Nanobody mutations against a hemerythrin-like protein

The target, a hemerythrin-like metal-binding protein from Maridesulfovibrio (possibly one domain of it): MTKINPHDPLHTGIGIIDSQHQMFFTLLKKIKDHNFKQNPDGLSDIIDELHLYTLFHFETEEKLLEEYNAPEIEKHKKMHAMMADKIEEYRLHIMTDSCILTEEISIFLENWLVDHIQNTDIKAFASI

The starting nanobody: EVQLVESGGGLVRAGGSLRLSCAASLRTSDGIIFAYGWFRQDPGKEREFVAAIWLRDGSTSYPDSVKGRFTISKDNARNAVYLQMNNLKPEDTAVYYCAVHLKSSDTGLSRLYWGQGTQVTVSS

Folding the sequences together gives this model.
Amino acid sequence: MTKINPHDPLHTGIGIIDSQHQMFFTLLKKIKDHNFKQNPDGLSDIIDELHLYTLFHFETEEKLLEEYNAPEIEKHKKMHAMMADKIEEYRLHIMTDSCILTEEISIFLENWLVDHIQNTDIKAFASI
Amino acid sequence: EVQLVESGGGLVRAGGSLRLSCAASLRTSDGIIFAYGWFRQDPGKEREFVAAIWLRDGSTSYPDSVKGRFTISKDNARNAVYLQMNNLKPEDTAVYYCAVHLKSSDTGLSRLYWGQGTQVTVSS
Repeated sequence: MTKINPHDPLHTGIGIIDSQHQMFFTLLKKIKDHNFKQNPDGLSDIIDELHLYTLFHFETEEKLLEEYNAPEIEKHKKMHAMMADKIEEYRLHIMTDSCILTEEISIFLENWLVDHIQNTDIKAFASI
Repeated sequence: EVQLVESGGGLVRAGGSLRLSCAASLRTSDGIIFAYGWFRQDPGKEREFVAAIWLRDGSTSYPDSVKGRFTISKDNARNAVYLQMNNLKPEDTAVYYCAVHLKSSDTGLSRLYWGQGTQVTVSS
């Protein structure tokens, strides 16, 4: 059976972080499954939740990595800041222009998150 | 230093109302406030988004679980935010945390700052 469950290869071993990653994927699924025709205003609610939850999650992660003196923490923080800025950009596009497809947003963010967890988070937490 | 103080929590019967308040204390050198938010958390569960209000345009956002029952509002003169909670249900029982989304003048980084929380308990 191929790996269809993103959580098996994405396990950091840090319970609070793994739990927050799960919530992040849940929010991305809500964006992907959102029926814009049926509920056009609901997308902005989900995007706003994602934006603030992202800031919360990155803060939790960065605090833990700082507490344990993880290497390359400043590079890690910069990656987080770039993604937070990208989510804010999507939020502004949704408020001013309805041309962005929810599936495209969800796919982009999911790919980033999977790559970030596999190539940055797991390595960072393994080193502490 | 950014400080947030929540108040207004307490015990209420199902169907009742409560109004939470949060006062933010910050200097202009700390950055610019982009949004206020409310989150809530039951013991052993993840912190859950409840409401946000954006200062630039006053837009508000809520998850489906509270939409229509909860209203977030702000008072810019006092740097305060409020959460009016109507038709409360036992499922709304949680510690409620105020948050401020602030963008630092020095670094340009966005951060959330949190209050210490206020308990809301809804009895059936």

The site lies on the target's helices. It includes a hydrophobic patch of Leu52, Leu55 and Phe56, the acidic residues Asp45, Asp48, Glu59, Glu62, Asp85 and Glu88, and the basic Arg91. The nanobody meets it with all three CDR loops and part of its framework. All structures and outcomes here are model predictions, untested by experiment.

Numbering runs sequentially along each chain, without an antibody scheme. Mutations are always in the nanobody, and each design is compared with the parent sequence, meaning the best one up to that point.

1. This design puts leucine in place of Ser61 and phenylalanine in place of Leu112. Ser61, in CDR2, touches target Asp45 and hydrogen-bonds to Asp48, while Leu112, in CDR3, lies against target Leu55 and Phe56. It ranks far lower than the starting sequence. No reliable binding arrangement emerges. A lost hydrogen bond or crowding at the hydrophobic patch could be responsible.

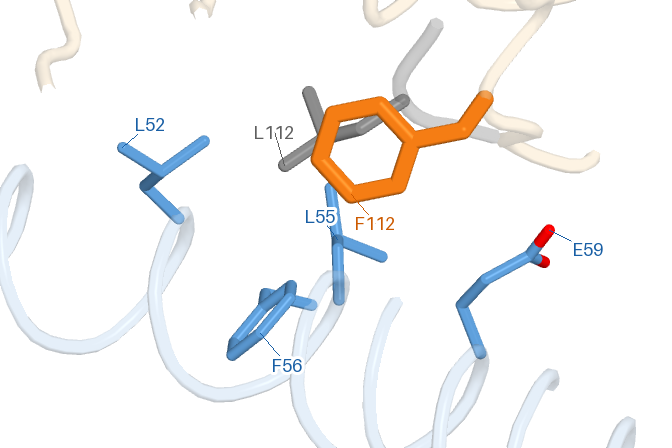
Phenylalanine in place of Leu112 near target Leu55 and Phe56, with the old side chain gray, the new one orange and target residues blue. Each close-up shows one of several predicted models, with close polar atoms joined by dashes; only those that persist from model to model count as bonds in the text.

2. Glycine goes in place of Ser61, aspartate in place of Ser110 and threonine in place of Leu112. Ser61 bonds to target Asp48, and the two CDR3 residues both touch target Leu55. Computed binding goes down sharply, and the complex cannot be modelled with confidence. Removing a hydroxyl, shrinking a hydrophobic side chain and adding negative charge near an acidic surface are all plausible costs.

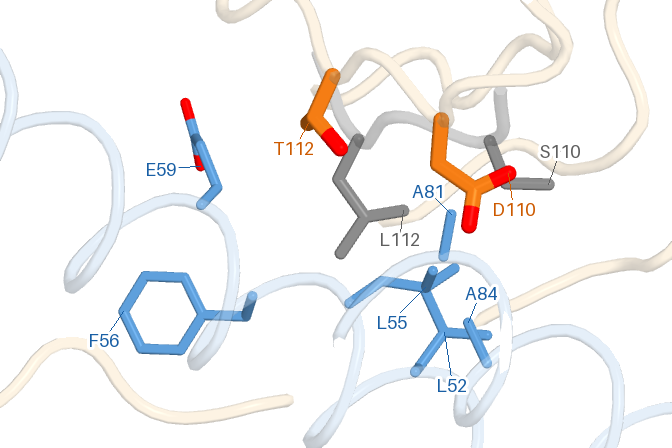
Aspartate in place of Ser110 and threonine in place of Leu112, near target Leu55, Phe56 and Ala81.

3. The single mutation is arginine in place of Ser59, a CDR2 residue hydrogen-bonded to target Arg91. The design ranks higher and becomes the parent sequence. The arginine forms a salt bridge with target Asp48 and rests against Met95. It also sits near the positive charge of target Arg91, but pairing with the acid apparently outweighs that repulsion.

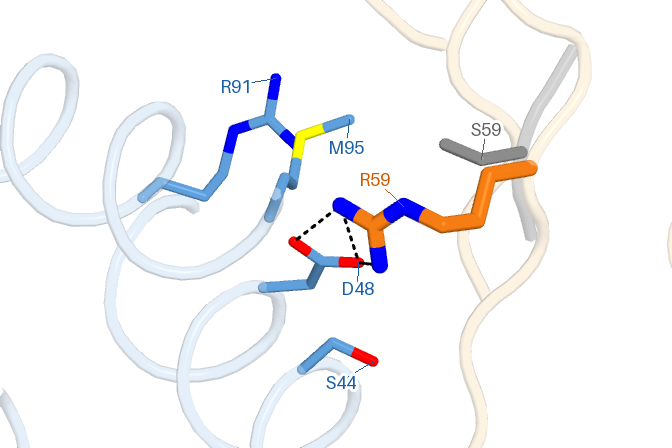
Arginine in place of Ser59, with target Asp48, Arg91 and Met95.

4. Two CDR3 positions change, with asparagine in place of His101 and isoleucine in place of Leu109. His101 contacts target His51, Leu52 and Leu55, whereas Leu109 only grazes target Ala81. Computed binding goes down. Asn101 reaches only target Leu52, and Ile109 has no consistent partner. A small polar amide probably covers the leucines less well than a ring, though either mutation may contribute.

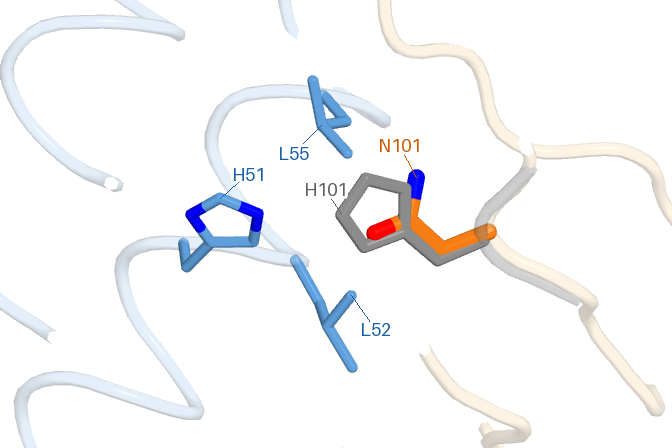
Asparagine in place of His101, with target His51, Leu52 and Leu55.

5. Next is histidine in place of Arg111, the CDR3 residue that forms a salt bridge with target Glu62. The result ranks lower. His111 merely brushes target Glu59, and framework Phe49 loses touch with target Leu52. Histidine is shorter and mostly neutral, so the missing salt bridge is the likely cause.

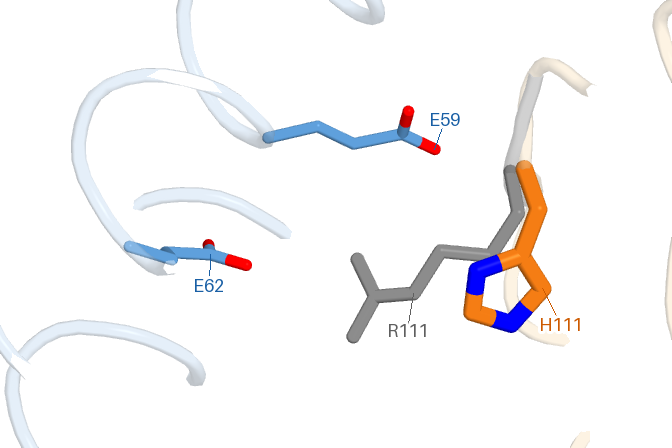
Histidine in place of Arg111, with target Glu59 and Glu62.

6. In CDR2, tryptophan goes in place of Ala52 and histidine in place of Arg59. The alanine is just within reach of target Leu52, and the arginine pairs with target Asp48. Computed binding goes down steeply, leaving no trustworthy model of the complex. Tryptophan may be too large for the space, and histidine is a poor substitute in a salt bridge.

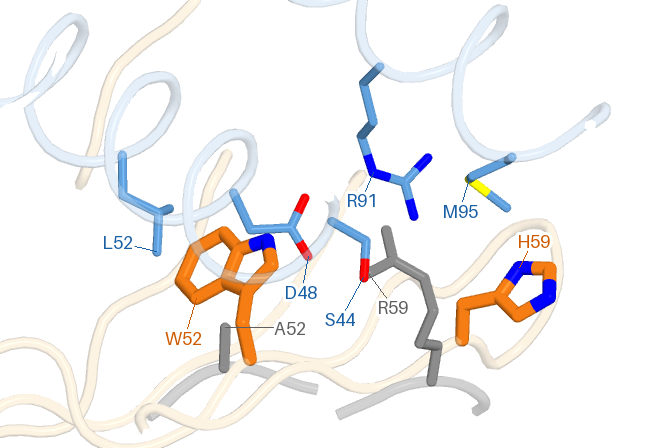
Tryptophan in place of Ala52 and histidine in place of Arg59, near target Asp48, Leu52 and Arg91.

7. This design has leucine in place of Gly31, aspartate in place of Gly58 and serine in place of Arg59. Neither glycine has a regular target contact, while Arg59 reaches target Asp48 and Met95. It ranks below the parent sequence. Ser59 regains its hydrogen bond to target Arg91 but gives up the salt bridge, and the other new residues find no steady partner. The reversion is the simplest explanation, although replacing glycines can also strain loops.

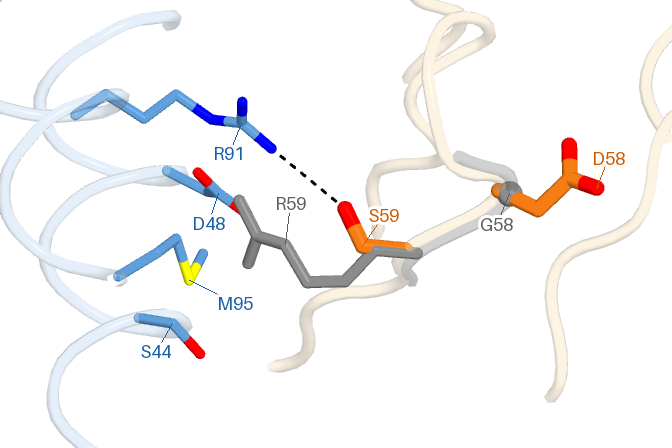
Aspartate in place of Gly58 and serine in place of Arg59, near target Asp48, Arg91 and Met95.

8. The only change is leucine in place of Ser110, which touches target Leu55. Computed binding goes down a long way. Leu110 keeps that contact and adds target Ala84, but the wider interface shifts. New contacts appear in CDR1 and CDR2, while Trp54 loses its hydrogen bond to target Asp48 and framework Phe39 and Glu46 leave target Leu52 and Ser19, respectively. The rearrangement may cost more than the local packing gains.

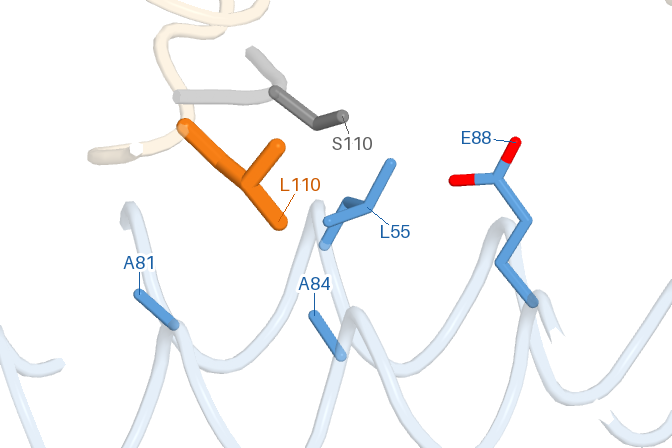
Leucine in place of Ser110, with target Leu55, Ala81 and Ala84.

9. CDR1 receives serine in place of Gly31, isoleucine in place of Ala35 and methionine in place of Tyr36. None of the old residues touches the target consistently. Computed binding goes up, and all three mutations enter the parent sequence. Only Ile35 makes a steady contact, against target Leu52. Nanobody Ala52 also settles onto that leucine, and framework Phe39 moves from it to target Phe56. Better coverage of the hydrophobic patch is a reasonable explanation, though the other two mutations could help by shaping the loop.

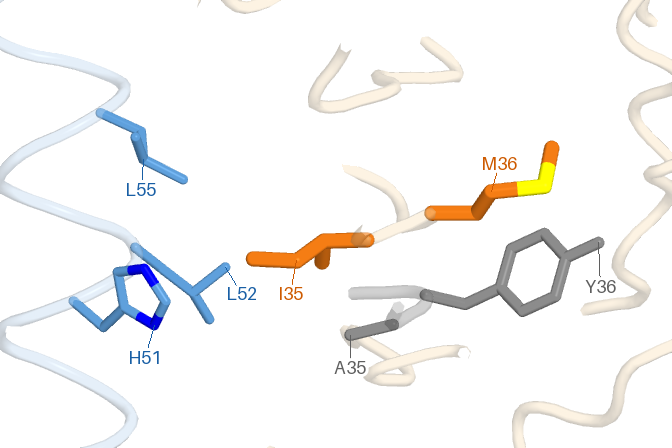
Isoleucine in place of Ala35 and methionine in place of Tyr36, near target His51, Leu52 and Leu55.

10. Serine goes in place of Arg59, Lys103 and Gly108. Arg59 now forms salt bridges with target Asp45 and Asp48, CDR3's Lys103 does so with target Asp85 and Glu88, and Gly108 skims target Ala81. The design ranks much lower. The nanobody has no dependable placement, probably because it loses its charge pairing with two acidic clusters at once.

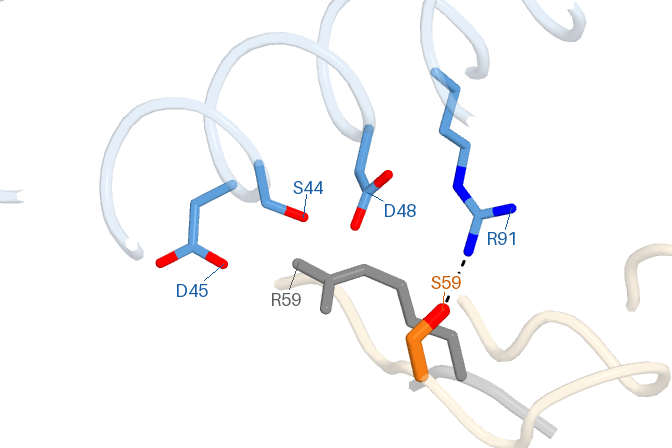
Serine in place of Arg59, with target Asp45, Asp48 and Arg91.

11. Here phenylalanine goes in place of His101, which touches target Leu55, and tyrosine in place of Ser110, which now touches target Ala81. The pair ranks higher and is carried into the parent sequence. Phe101 covers target Leu52 and Leu55. Tyr110 lies across target Leu55, Ala81 and Ala84 and hydrogen-bonds to Asp85. Both seem well matched, with a nonpolar ring over the leucines and a polar-tipped ring where hydrophobic surface meets an acid, but their shares of the gain cannot be separated.

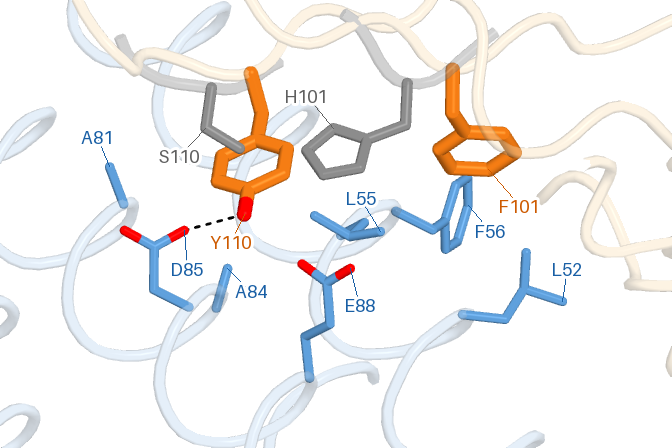
Phenylalanine in place of His101 and tyrosine in place of Ser110, with target Leu52, Leu55, Ala81, Ala84 and Asp85.

12. The mutations are arginine in place of Asp57 and tyrosine in place of Arg59. In CDR2, Asp57 pairs with target Arg91 and Arg59 with target Asp45 and Asp48, and both touch Met95. Computed binding goes down. Arg57 finds no lasting partner, and Tyr59 keeps only target Met95. Framework Lys67 picks up target Asp45, but that apparently cannot make up for the lost charge pairs.

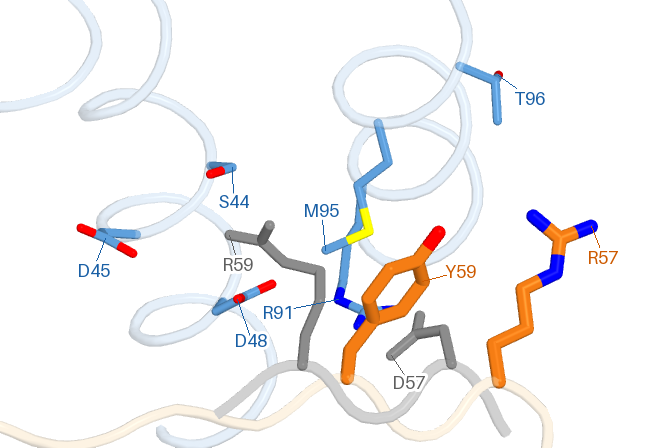
Arginine in place of Asp57 and tyrosine in place of Arg59, near target Asp45, Asp48, Arg91 and Met95.

13. This design uses phenylalanine in place of Trp54, glutamate in place of Asp57 and histidine in place of Tyr110. Trp54 rests on target Asp48, His51, Leu52 and Arg91 and hydrogen-bonds to His51; Asp57 pairs with target Arg91; Tyr110 spans target Leu55 to Asp85. It ranks about level, so the parent sequence stays. Phe54 keeps the packing without the hydrogen bond, Glu57 keeps the salt bridge, and His110 still bonds to target Asp85. Each seems to preserve most of the old chemistry.

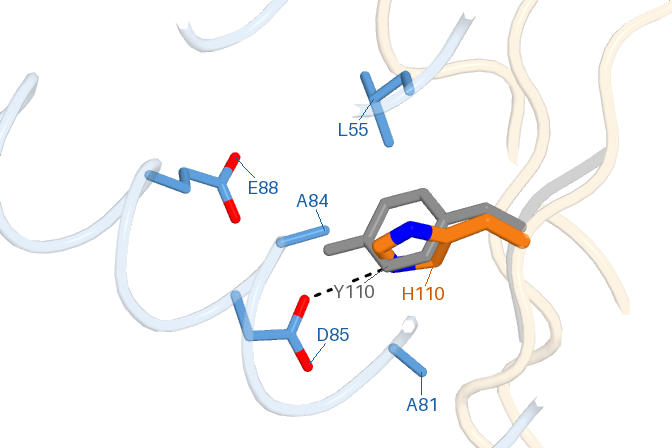
Histidine in place of Tyr110, with target Leu55, Ala84 and Asp85.

14. Isoleucine goes in place of Phe34, a CDR1 residue touching target Leu55, and lysine in place of Arg59, the partner of target Asp45 and Asp48. Computed binding holds roughly steady, and neither mutation is kept. Ile34 loses contact, while Lys59 retains both salt bridges and adds a hydrogen bond to target Ser44. This suggests that a long, positive side chain matters more at 59 than arginine specifically.

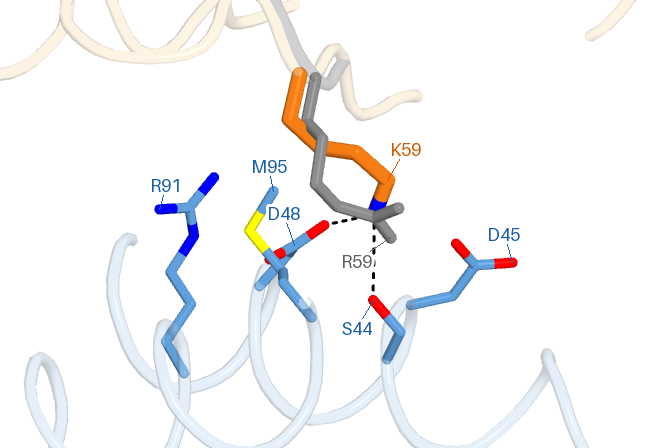
Lysine in place of Arg59, with target Ser44, Asp45, Asp48 and Met95.

15. Serine in place of Gly108, which only skims target Ala81, is tried alone. The ranking is essentially unchanged, as is the faint contact, and the glycine stays. This position seems peripheral, which points to the lost positive charges as the trouble in design 10.

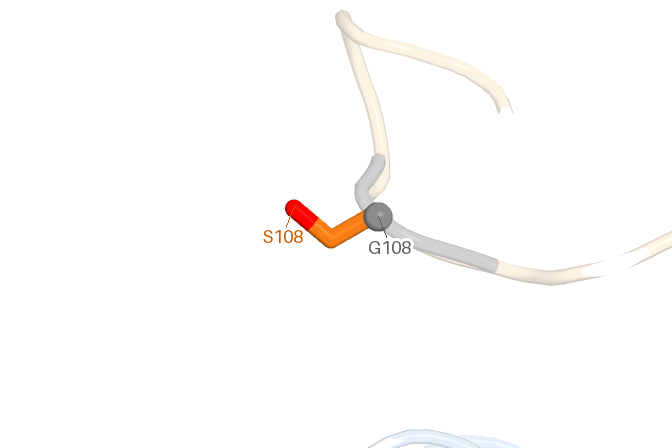
Serine in place of Gly108, with no target residue near enough to be drawn.

16. Histidine in place of Tyr110 is tested by itself. The tyrosine covers target Leu55, Ala81 and Ala84 and bonds to Asp85. Computed binding stays about the same, and tyrosine is retained. His110 touches target Leu55 and Ala81 without the hydrogen bond, while Lys103 gains a salt bridge to target Glu88. Either polar ring appears to serve, so that hydrogen bond may be dispensable.

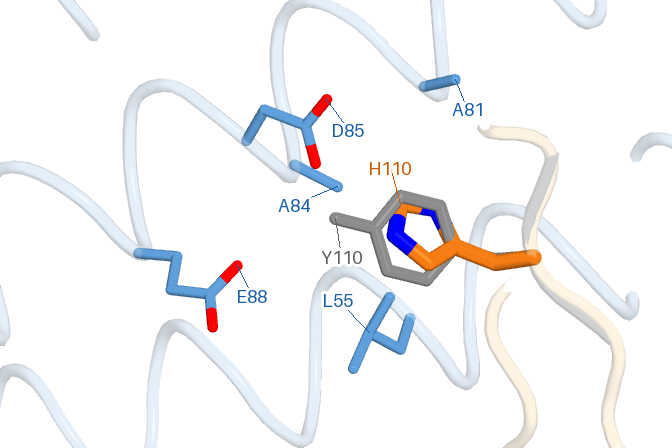
Histidine in place of Tyr110, with target Leu55, Ala81, Asp85 and Glu88.

17. Aspartate goes in place of Arg59, which pairs with target Asp45 and Asp48, and proline in place of Leu112, which lies against target Phe56 and Glu59. The design ranks lower. Asp59 gains a salt bridge to target Arg91 but faces the like charge of Asp48, and Pro112 loses target Phe56. The charge reversal and the reduced hydrophobic contact may both hurt.

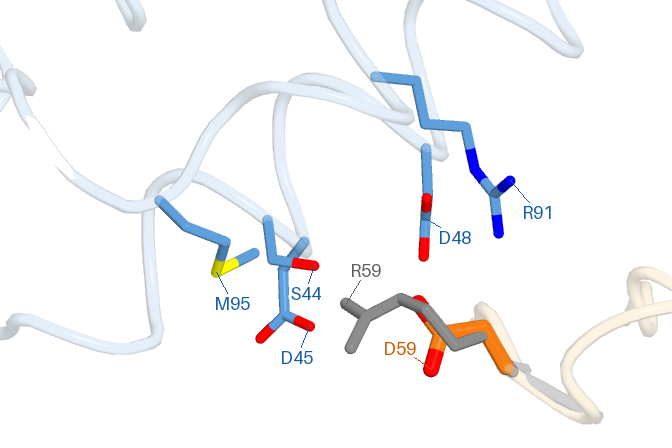
Aspartate in place of Arg59, with target Asp45, Asp48 and Arg91.

18. This design has alanine in place of Ile35, isoleucine in place of Arg59 and histidine in place of Phe101. Ile35 touches target Leu52, Phe101 covers target Leu52 and Leu55, and Arg59 pairs with target Asp45 and Asp48. Computed binding goes down. Ala35 loses its contact and Ile59 keeps only target Met95, although His101 still reaches both leucines. The missing salt bridges and thinner packing probably share the blame.

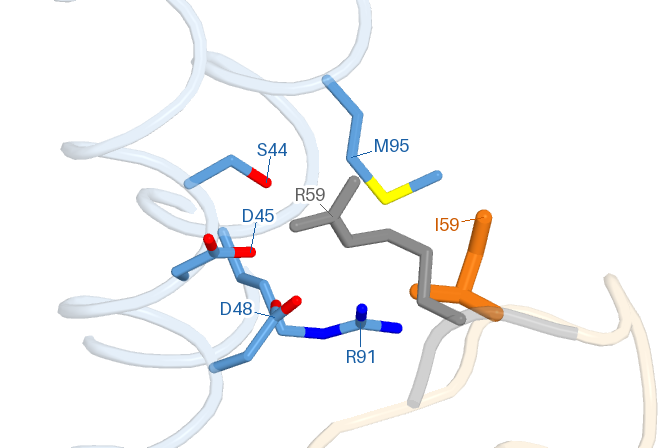
Isoleucine in place of Arg59, with target Asp45, Asp48 and Met95.

The best overall is design 11, which ranks far higher than the starting nanobody and has a confidently predicted interface. It carries the mutations Ser31, Ile35, Met36, Arg59, Phe101 and Tyr110.

Its sequence: EVQLVESGGGLVRAGGSLRLSCAASLRTSDSIIFIMGWFRQDPGKEREFVAAIWLRDGRTSYPDSVKGRFTISKDNARNAVYLQMNNLKPEDTAVYYCAVFLKSSDTGLYRLYWGQGTQVTVSS

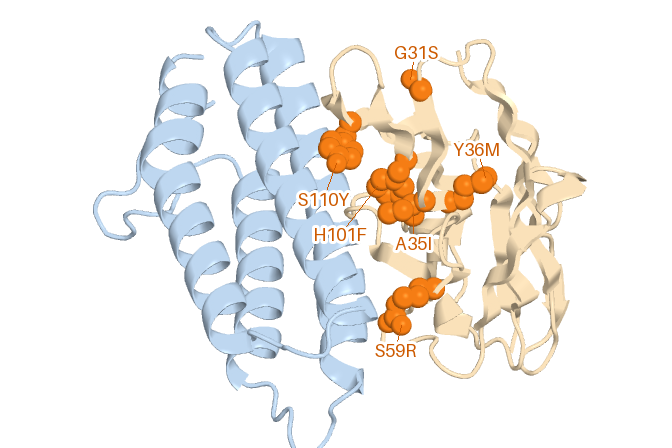
The whole final complex, with the target pale blue, the nanobody pale orange and the side chains that differ from the start as orange spheres.

The predictions favor a binder that covers target Leu52, Leu55 and Phe56 with hydrophobic side chains. Here that job falls to nanobody Ile35, Phe101 and Leu112, supported by Phe34 and framework Phe39, Phe49 and Trp114. An aromatic ring at 54 fits against target His51, and a polar ring at 110, tyrosine or histidine, suits the stretch from target Leu55 toward Asp85.

Around that center, they favor complementary charges: arginine or lysine at 59 for target Asp45 and Asp48, an acid at 57 for target Arg91, and lysine at 103 for target Asp85 and Glu88. The clearest things to avoid, each tested alone, are leucine at 110 and histidine in place of Arg111. On the weaker evidence of combined mutations, the predictions also disfavor neutral or acidic residues at 59, tryptophan at 52, asparagine at 101, and replacing Ser61 or Leu112.